The binding site on this YokE-like PH domain-containing protein from Nocardioides mixes two kinds of chemistry. Exposed aliphatic side chains lie alongside positively charged arginine and lysine, so a binder must cover nonpolar surface while accommodating charges that are costly to take out of water. The binder here is a helical minibinder of 65 residues. All structures are computed, as is every verdict on whether an edit strengthens, weakens or maintains binding; nothing is measured.

Target sequence: MSRGPTAADVLADCAPYLDGETELLAFVVGRALNDRLLYVVTPRAVHVIRLGSGLGGRLRPKEQLGSWPRGEVEVEDGIASVRVGPHRAKVRLSDRGQAAEVARLAATPG

Starting binder sequence: MKKTEAELRRERRRKYRKMFRSFSDEDLQIMKMAIMDMPGEYDPGDPDYEDGLELVMAEYRRRRQ

Predicted complex (target, then binder):
Amino acid sequence: MSRGPTAADVLADCAPYLDGETELLAFVVGRALNDRLLYVVTPRAVHVIRLGSGLGGRLRPKEQLGSWPRGEVEVEDGIASVRVGPHRAKVRLSDRGQAAEVARLAATPG
Amino acid sequence: MKKTEAELRRERRRKYRKMFRSFSDEDLQIMKMAIMDMPGEYDPGDPDYEDGLELVMAEYRRRRQ
Repeated sequence: MSRGPTAADVLADCAPYLDGETELLAFVVGRALNDRLLYVVTPRAVHVIRLGSGLGGRLRPKEQLGSWPRGEVEVEDGIASVRVGPHRAKVRLSDRGQAAEVARLAATPG
Repeated sequence: MKKTEAELRRERRRKYRKMFRSFSDEDLQIMKMAIMDMPGEYDPGDPDYEDGLELVMAEYRRRRQ
């Protein structure tokens, strides 16, 4: 069992992928087959980042799969999933609210 | 005044039940499969997994009766 990252974890670990932004509007972790994907929305952009295992069991960013200005990417708030561009992931039932907020913000220009 | 764990769980269960009852049969199937496909995301005994699975199956049974 693993807990998802905190906002502090995301800021500390994902800084290289956030284009200099330090404010997080929303984020959620989901599962795409064998990968964990982190969706991060900042004031200007939405980022999709692949996570992998790190020390202490905490998931760590491994690769940025995509980044788009907010409102410039197709998004979908599925029944049990979230999609940003080509990247769909299943989300925990308790994370549906966070996933919906990610989708809403990613679809809305900054 | 903060809510107890039991109160939070009751609110969560009520929310899930209401949501599942509002789903089409197709969407309910999608949700059921998503919950069943993600046991590695939960501990045994995790209220989100156990409550979600219980309530989705209860809604299936309700629809068949």

Each design is made by editing the baseline, the best binder so far, which at first is the starting sequence. Residues belong to the binder unless identified as the target's.

Design 1 combines Y16I, M19W and D43M. In the first helix, Tyr16 rests on target Leu93 and Met19 on target Arg96, while loop residue Asp43 touches target Met1. The design scores below the baseline. Ile16 still meets target Leu93 and Trp19 reaches both target Leu93 and Arg96, but Met43 has no steady partner. Although Asp48 gains a salt bridge to target Arg92, the reshaped helix face may fit less well.

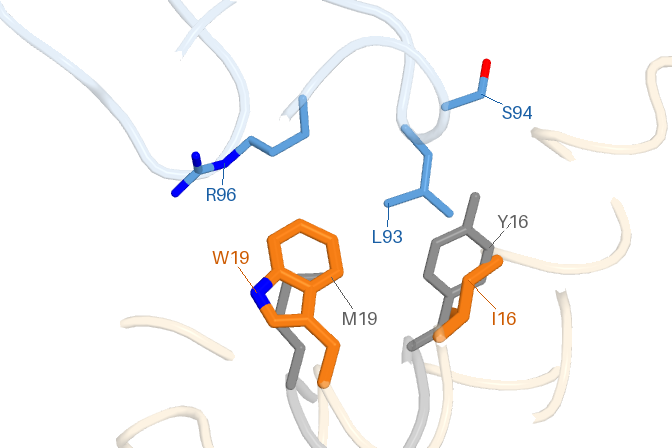
M19W and Y16I near target Leu93, Ser94 and Arg96, with old side chains gray, new ones orange and target residues blue. Each close-up shows one of several predicted models, with close polar atoms joined by dashes; the text goes by what most predictions agree on, which may be fewer bonds.

Design 2 carries E41R and D48N. Glu41, in the second helix, forms salt bridges with target Arg31 and Arg36, and Asp48, in the third, hydrogen-bonds to target Ser94. It ranks far lower, and the binder can no longer be placed reliably. Repulsion between Arg41 and the target arginines is a plausible cause, though D48N may contribute.

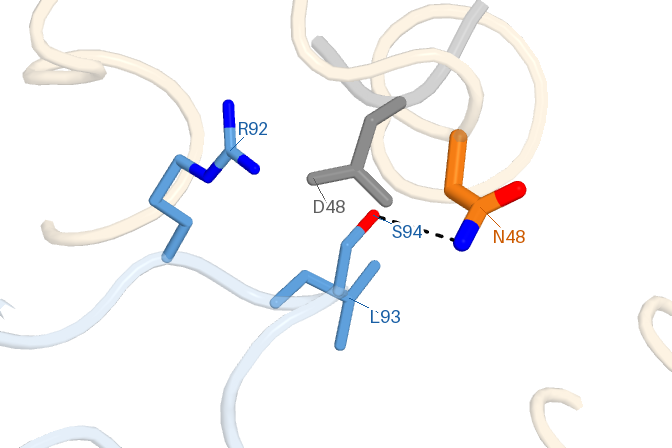
D48N beside target Arg92, Leu93 and Ser94.

Design 3 introduces D27N, M33E and D43P. In the second helix, Asp27 lies against target Ile79 and Met33 has no steady contact; Asp43 touches target Met1. The prediction puts it level with the baseline, which is retained. Asn27 and Pro43 keep the same partners and Glu33 gains none, suggesting that neither contact requires a carboxylate.

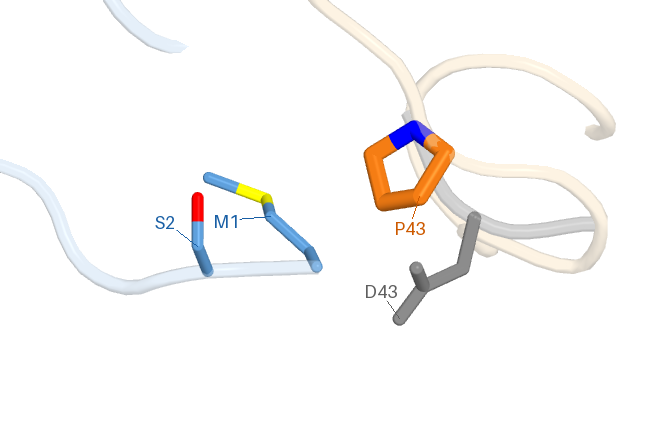
D43P beside target Met1 and Ser2.

In design 4, M19L and F23L alter the methionine on target Arg96 and a loop phenylalanine on target Ile79. It ranks about the same and is not carried forward. Both leucines preserve those contacts, and Asp48 gains a salt bridge to target Arg92. Leucine apparently supplies enough nonpolar surface at both positions.

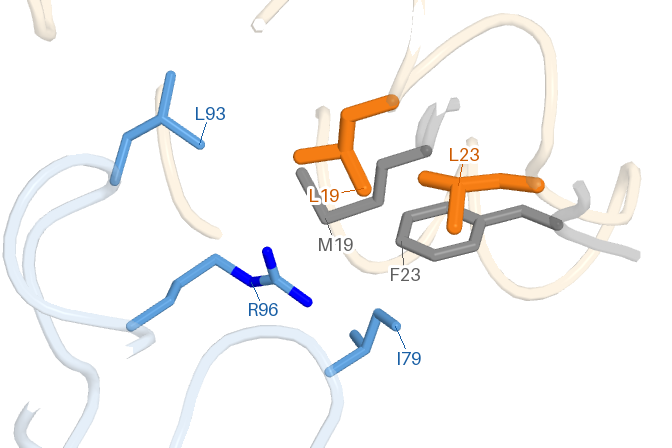
M19L and F23L with target Ile79, Leu93 and Arg96.

Design 5 combines F23N, E41R and G52A. Phe23 covers target Ile79, Glu41 pairs with target Arg31 and Arg36, and Gly52 in the third helix grazes target Leu93. It comes out far behind in the prediction, with no dependable binding geometry. Charge reversal is again suspect, but polar Asn23 could also be a poor partner for an isoleucine.

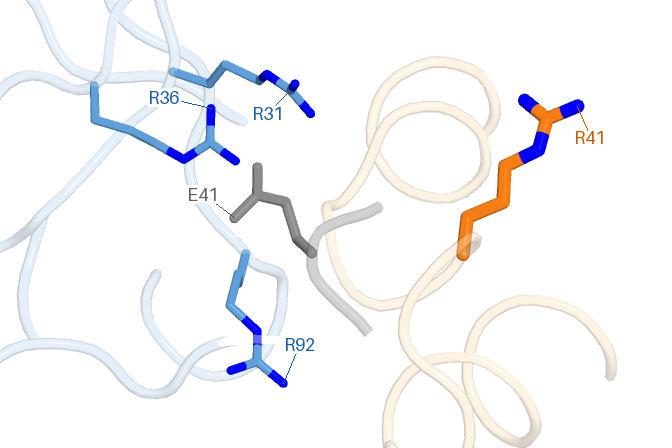
E41R, laid onto the earlier design's pose, near target Arg31, Arg36 and Arg92.

Design 6 makes Y16D and E41A, replacing the ring on target Leu93 and the carboxylate that bridges target Arg31 and Arg36. It ranks lower. Asp16 still touches target Leu93, while target Arg92 forms a hydrogen bond with the Ala41 backbone and a salt bridge with Asp48. These probably fail to offset the lost ion pairs and the charge placed against a leucine.

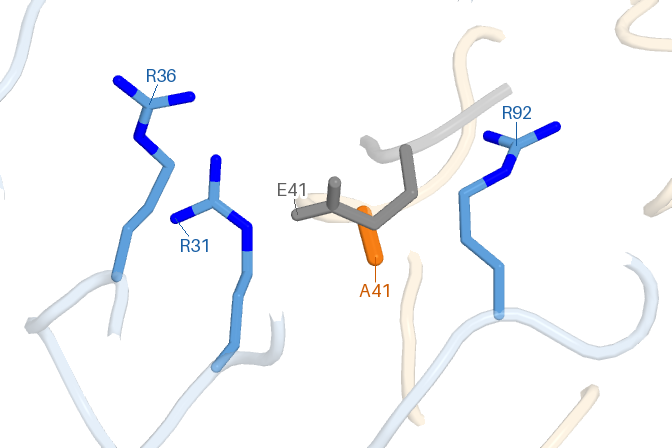
E41A with target Arg31, Arg36 and Arg92.

Design 7 pairs M19L with D48H. Met19 lies along target Arg96, and Asp48 hydrogen-bonds to the backbone and side chain of target Ser94. The design scores far above the baseline and replaces it. Leu19 keeps its predecessor's contact, and His48 sits against target Ser94 without the hydrogen bonds. The neutral result of design 4, which included M19L, hints at D48H without isolating it. A largely uncharged ring may be cheaper to shield from water than a carboxylate.

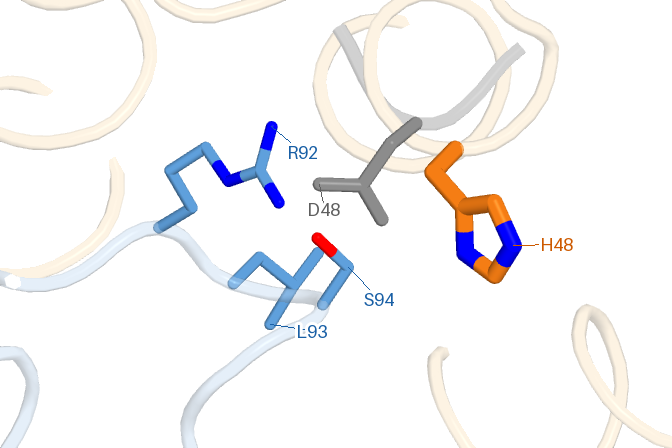
D48H beside target Arg92, Leu93 and Ser94.

Design 8 carries F20H, M31Y and E41D. Phe20 in the first helix contacts target Leu93, and Met31 in the second spans target Ile79, Ala80, Leu93 and Arg96. Glu41 now engages target Arg92 as well as Arg31 and Arg36. The design ranks far lower, and its placement is uncertain. A more polar ring, a bulkier side chain and a shorter acid could each disturb the fit.

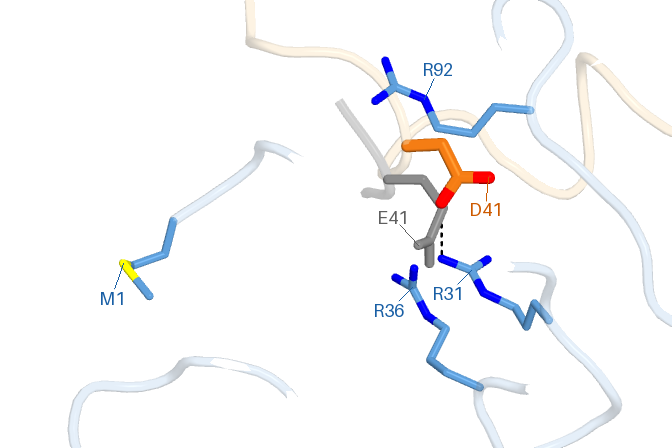
E41D with target Met1, Arg31, Arg36 and Arg92.

In design 9, the edits are L8K and D43P. Leu8, in the first helix, has no steady target contact, and Asp43 now touches target Ser2. It comes out behind in the prediction. Lys8 stays clear of the target and Pro43 retains the serine contact, so the contacts do not explain the loss.

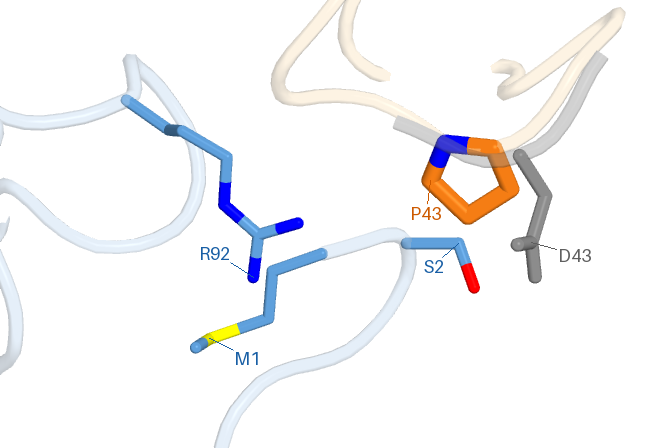
D43P near target Met1, Ser2 and Arg92.

Design 10 combines D27N, A34S and D43P. Asp27 meets target Ile79, Ala34 in the second helix brushes target Ala80, and Asp43 touches target Ser2. It ranks higher, and all three edits enter the baseline. Asn27 keeps its contact, Ser34 lightly touches target Ala80 and Val91, and Pro43 reaches target Met1 and Ser2. A snugger fit may help, but credit is unclear, since D43P also occurs in designs that tied or lost.

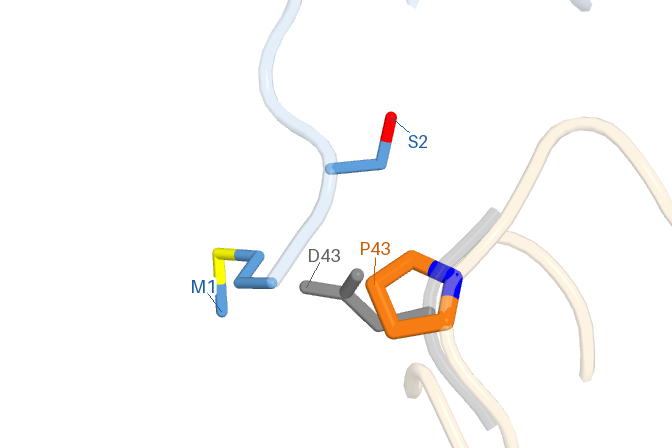
D43P alongside target Met1 and Ser2.

Design 11 introduces L19A and E41Q. Leu19 rests on target Arg96, and Glu41 pairs with target Arg31 and Arg36. It scores far below the baseline, with no trustworthy arrangement of the complex. Glutamine has glutamate's shape without its charge, so lost salt bridges may matter, as may the smaller surface of Ala19.

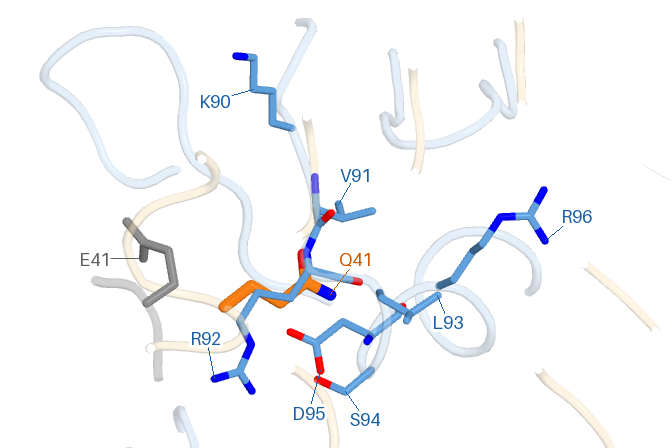
E41Q, laid onto the earlier design's pose, with target residues Lys90 through Arg96.

Design 12 makes L19I, F20H and E41K. Leu19 and Phe20 contact target Arg96 and Leu93, respectively, and Glu41 sits among target Arg31, Arg36 and Arg92. The prediction leaves it far behind and cannot settle its position. Lysine probably repels the arginines, although the edits in the first helix confound that reading.

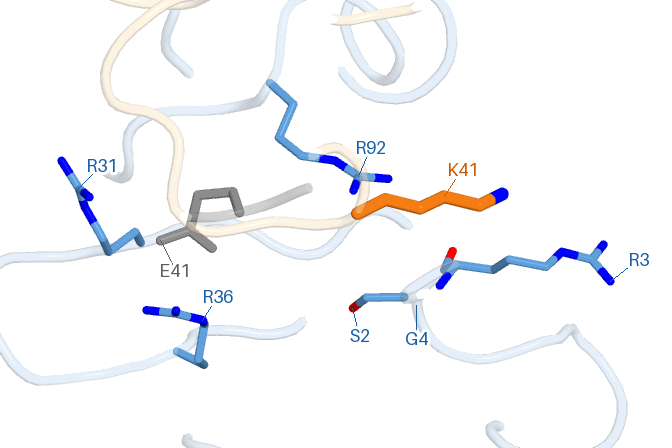
E41K, laid onto the earlier design's pose, near target Arg3, Arg31, Arg36 and Arg92.

Design 13 carries Y16M, M38A and P43D. Tyr16 touches target Leu93, Met38 in the second helix lies across target Arg31, Lys90, Val91 and Arg92, and Pro43 meets target Met1 and Ser2. It ranks far lower, and its contacts cannot be assigned reliably. Shortening Met38 plausibly leaves a gap over the target's strands, though the other edits may share responsibility.

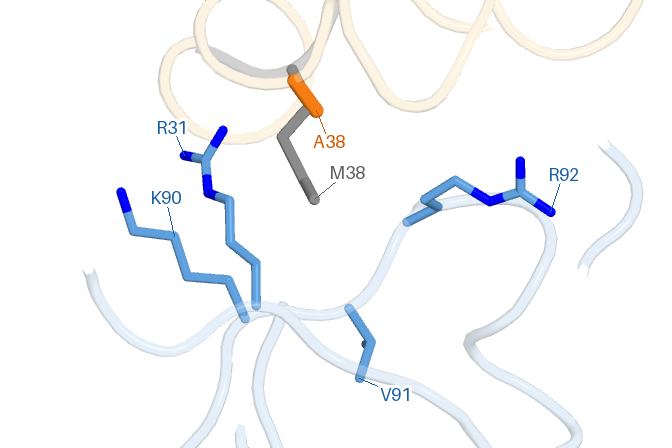
M38A, laid onto the earlier design's pose, with target Arg31, Lys90, Val91 and Arg92.

In design 14, I30V and E41M alter a second-helix contact with target Ile79 and the acid paired with target Arg31 and Arg36. It scores below the baseline. Val30 keeps its contact, and Met41 lies against target Gly30, Arg36 and Arg92, retaining a backbone hydrogen bond to the last. Met31 gains target Ala80, while Tyr42 loses a hydrogen bond to target Ser94. Nonpolar contact seems an incomplete substitute for the salt bridges.

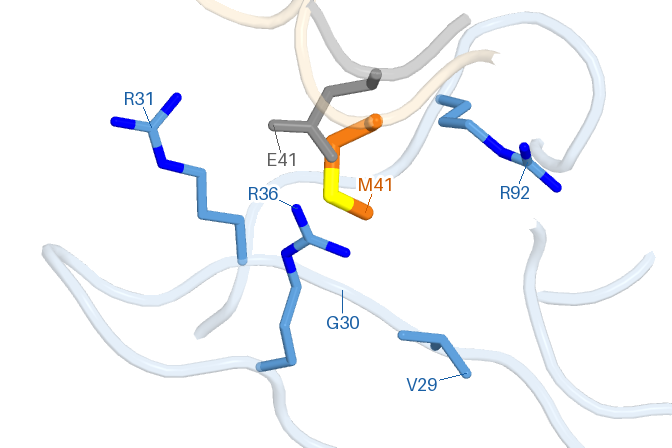
E41M with target Gly30, Arg31, Arg36 and Arg92.

Design 15 pairs F20L with H48F. Phe20 leans on target Leu93, and His48 on target Ser94. It comes out far behind in the prediction, without a well-defined binding mode. Leucine may fill the space of Phe20 poorly, or position 48 may need some polarity beside the serine; the pair does not distinguish these possibilities.

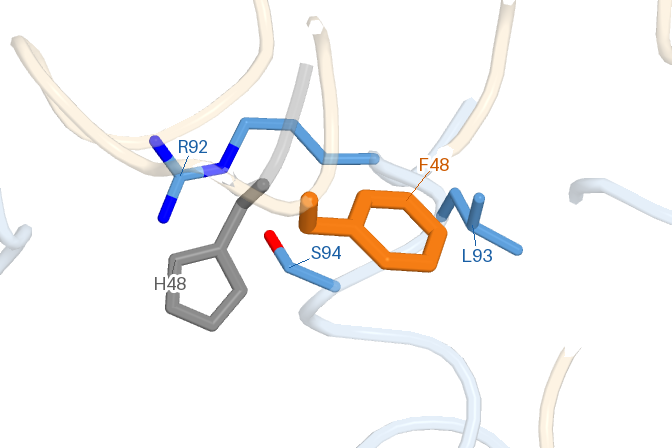
H48F, laid onto the earlier design's pose, beside target Arg92, Leu93 and Ser94.

Design 16 introduces R14A and P39K in the first and second helices, where neither original residue steadily contacts the target. It comes out ahead in the prediction and becomes the baseline. The new residues also lack steady contacts, so the interface offers no direct explanation. Alanine favors helices, and replacing proline restores a backbone hydrogen-bond donor, so the binder's own fold may benefit.

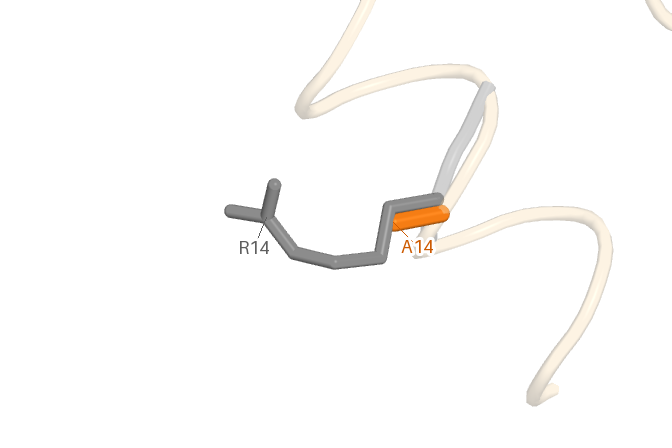
R14A, with no target residue close enough to be drawn.

Design 17 combines L8K, N27D and G40D. Leu8 has no steady partner, Asn27 touches target Ile79, and Gly40 in the second helix skims target Met1. It scores on a par with the baseline, which stays unchanged. Asp27 keeps the isoleucine contact, while Lys8 and Asp40 make no lasting ones. Position 27 again appears to accept either acid or amide.

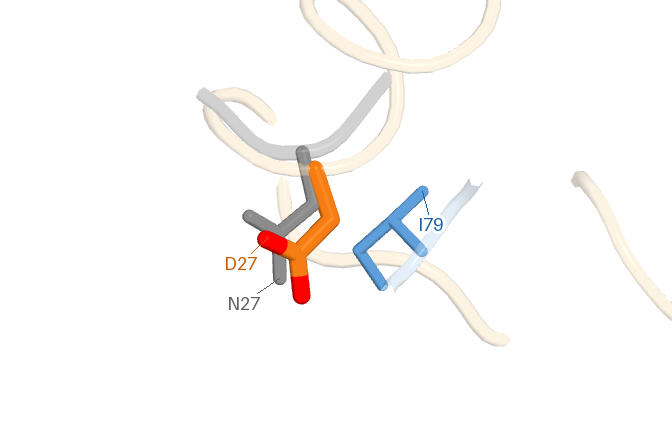
N27D beside target Ile79.

Design 18 carries M38L and E41R. Met38 spans target Arg31, Lys90, Val91 and Arg92, and Glu41 bridges target Arg31 and Arg36. It ranks far lower, and no reliable complex emerges. This resembles the earlier charge reversals, although branched leucine may also fit less readily than flexible methionine.

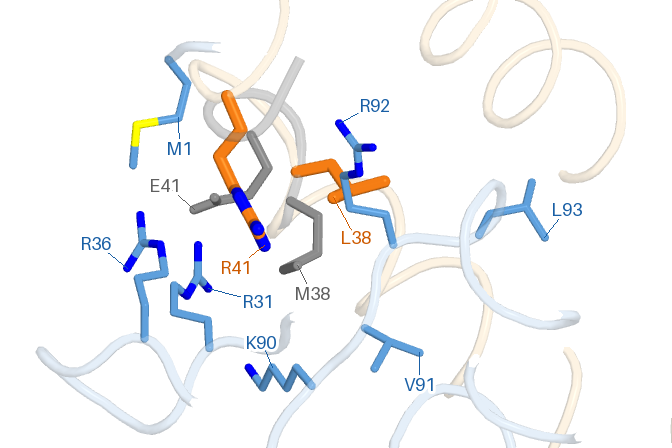
M38L and E41R, laid onto the earlier design's pose, near target Arg31, Arg36 and Lys90 through Leu93.

Design 19 makes M38Q and E41Y, replacing the same methionine on the target's strands and the same glutamate among its arginines. It scores below the baseline. Gln38 hydrogen-bonds to the backbone of target Val91 and Leu93 and touches target Arg92. Tyr41 lies against target Arg31 and Arg36, while Asp37 loses its backbone hydrogen bond to target Arg31. The new interactions probably do not repay the lost salt bridges and methionine packing.

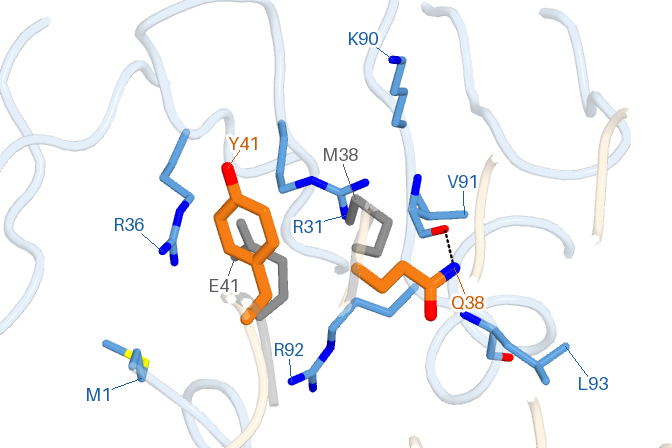
E41Y and M38Q near target Arg31, Arg36 and Lys90 through Leu93.

The best binder overall is design 16, which carries R14A, M19L, D27N, A34S, P39K, D43P and D48H. It ranks far higher than the start, and its interface is predicted with confidence.

Final binder sequence: MKKTEAELRRERRAKYRKLFRSFSDENLQIMKMSIMDMKGEYPPGDPHYEDGLELVMAEYRRRRQ

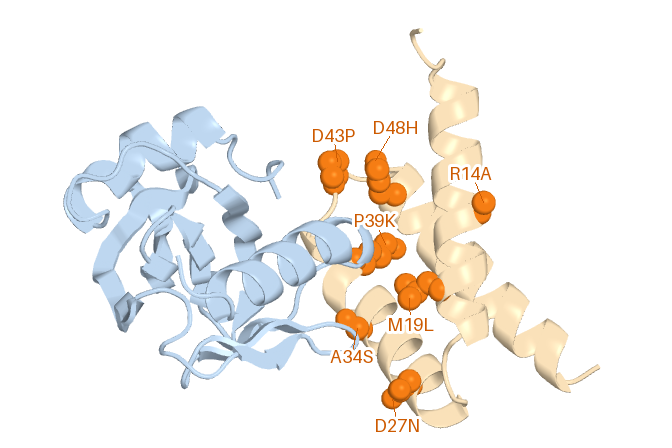
The final complex, with the target pale blue, the binder pale orange and side chains that differ from the start as orange spheres.

The predictions favor a binder that combines nonpolar coverage with well-placed acids. Tyr16, Phe20, Met31 and Ile35 surround target Leu93, while Phe23, Asn27, Ile30 and Met31 cover target Ile79. Leucine or methionine at position 19 suits target Arg96, and the long, flexible Met38 lies across the target's strands. Glu41 pairs with target Arg31 and Arg36, Asp37 with target Arg31 and Lys90, and Asp46 with target Arg3. Beside target Ser94, the favored arrangement uses polar rings, with Tyr42 supplying hydrogen bonds and His48 close contact.

The most consistent preference is for glutamate at position 41. Every design that replaces it ranks lower, and far lower whenever the replacement is positive, although each also carries other edits. With the same caveat, the predictions discourage replacing Tyr16, Phe20 or Met38, or putting phenylalanine at position 48. Positions 27 and 43 appear more permissive, and helix-friendly residues away from the interface may improve predicted binding without touching the target.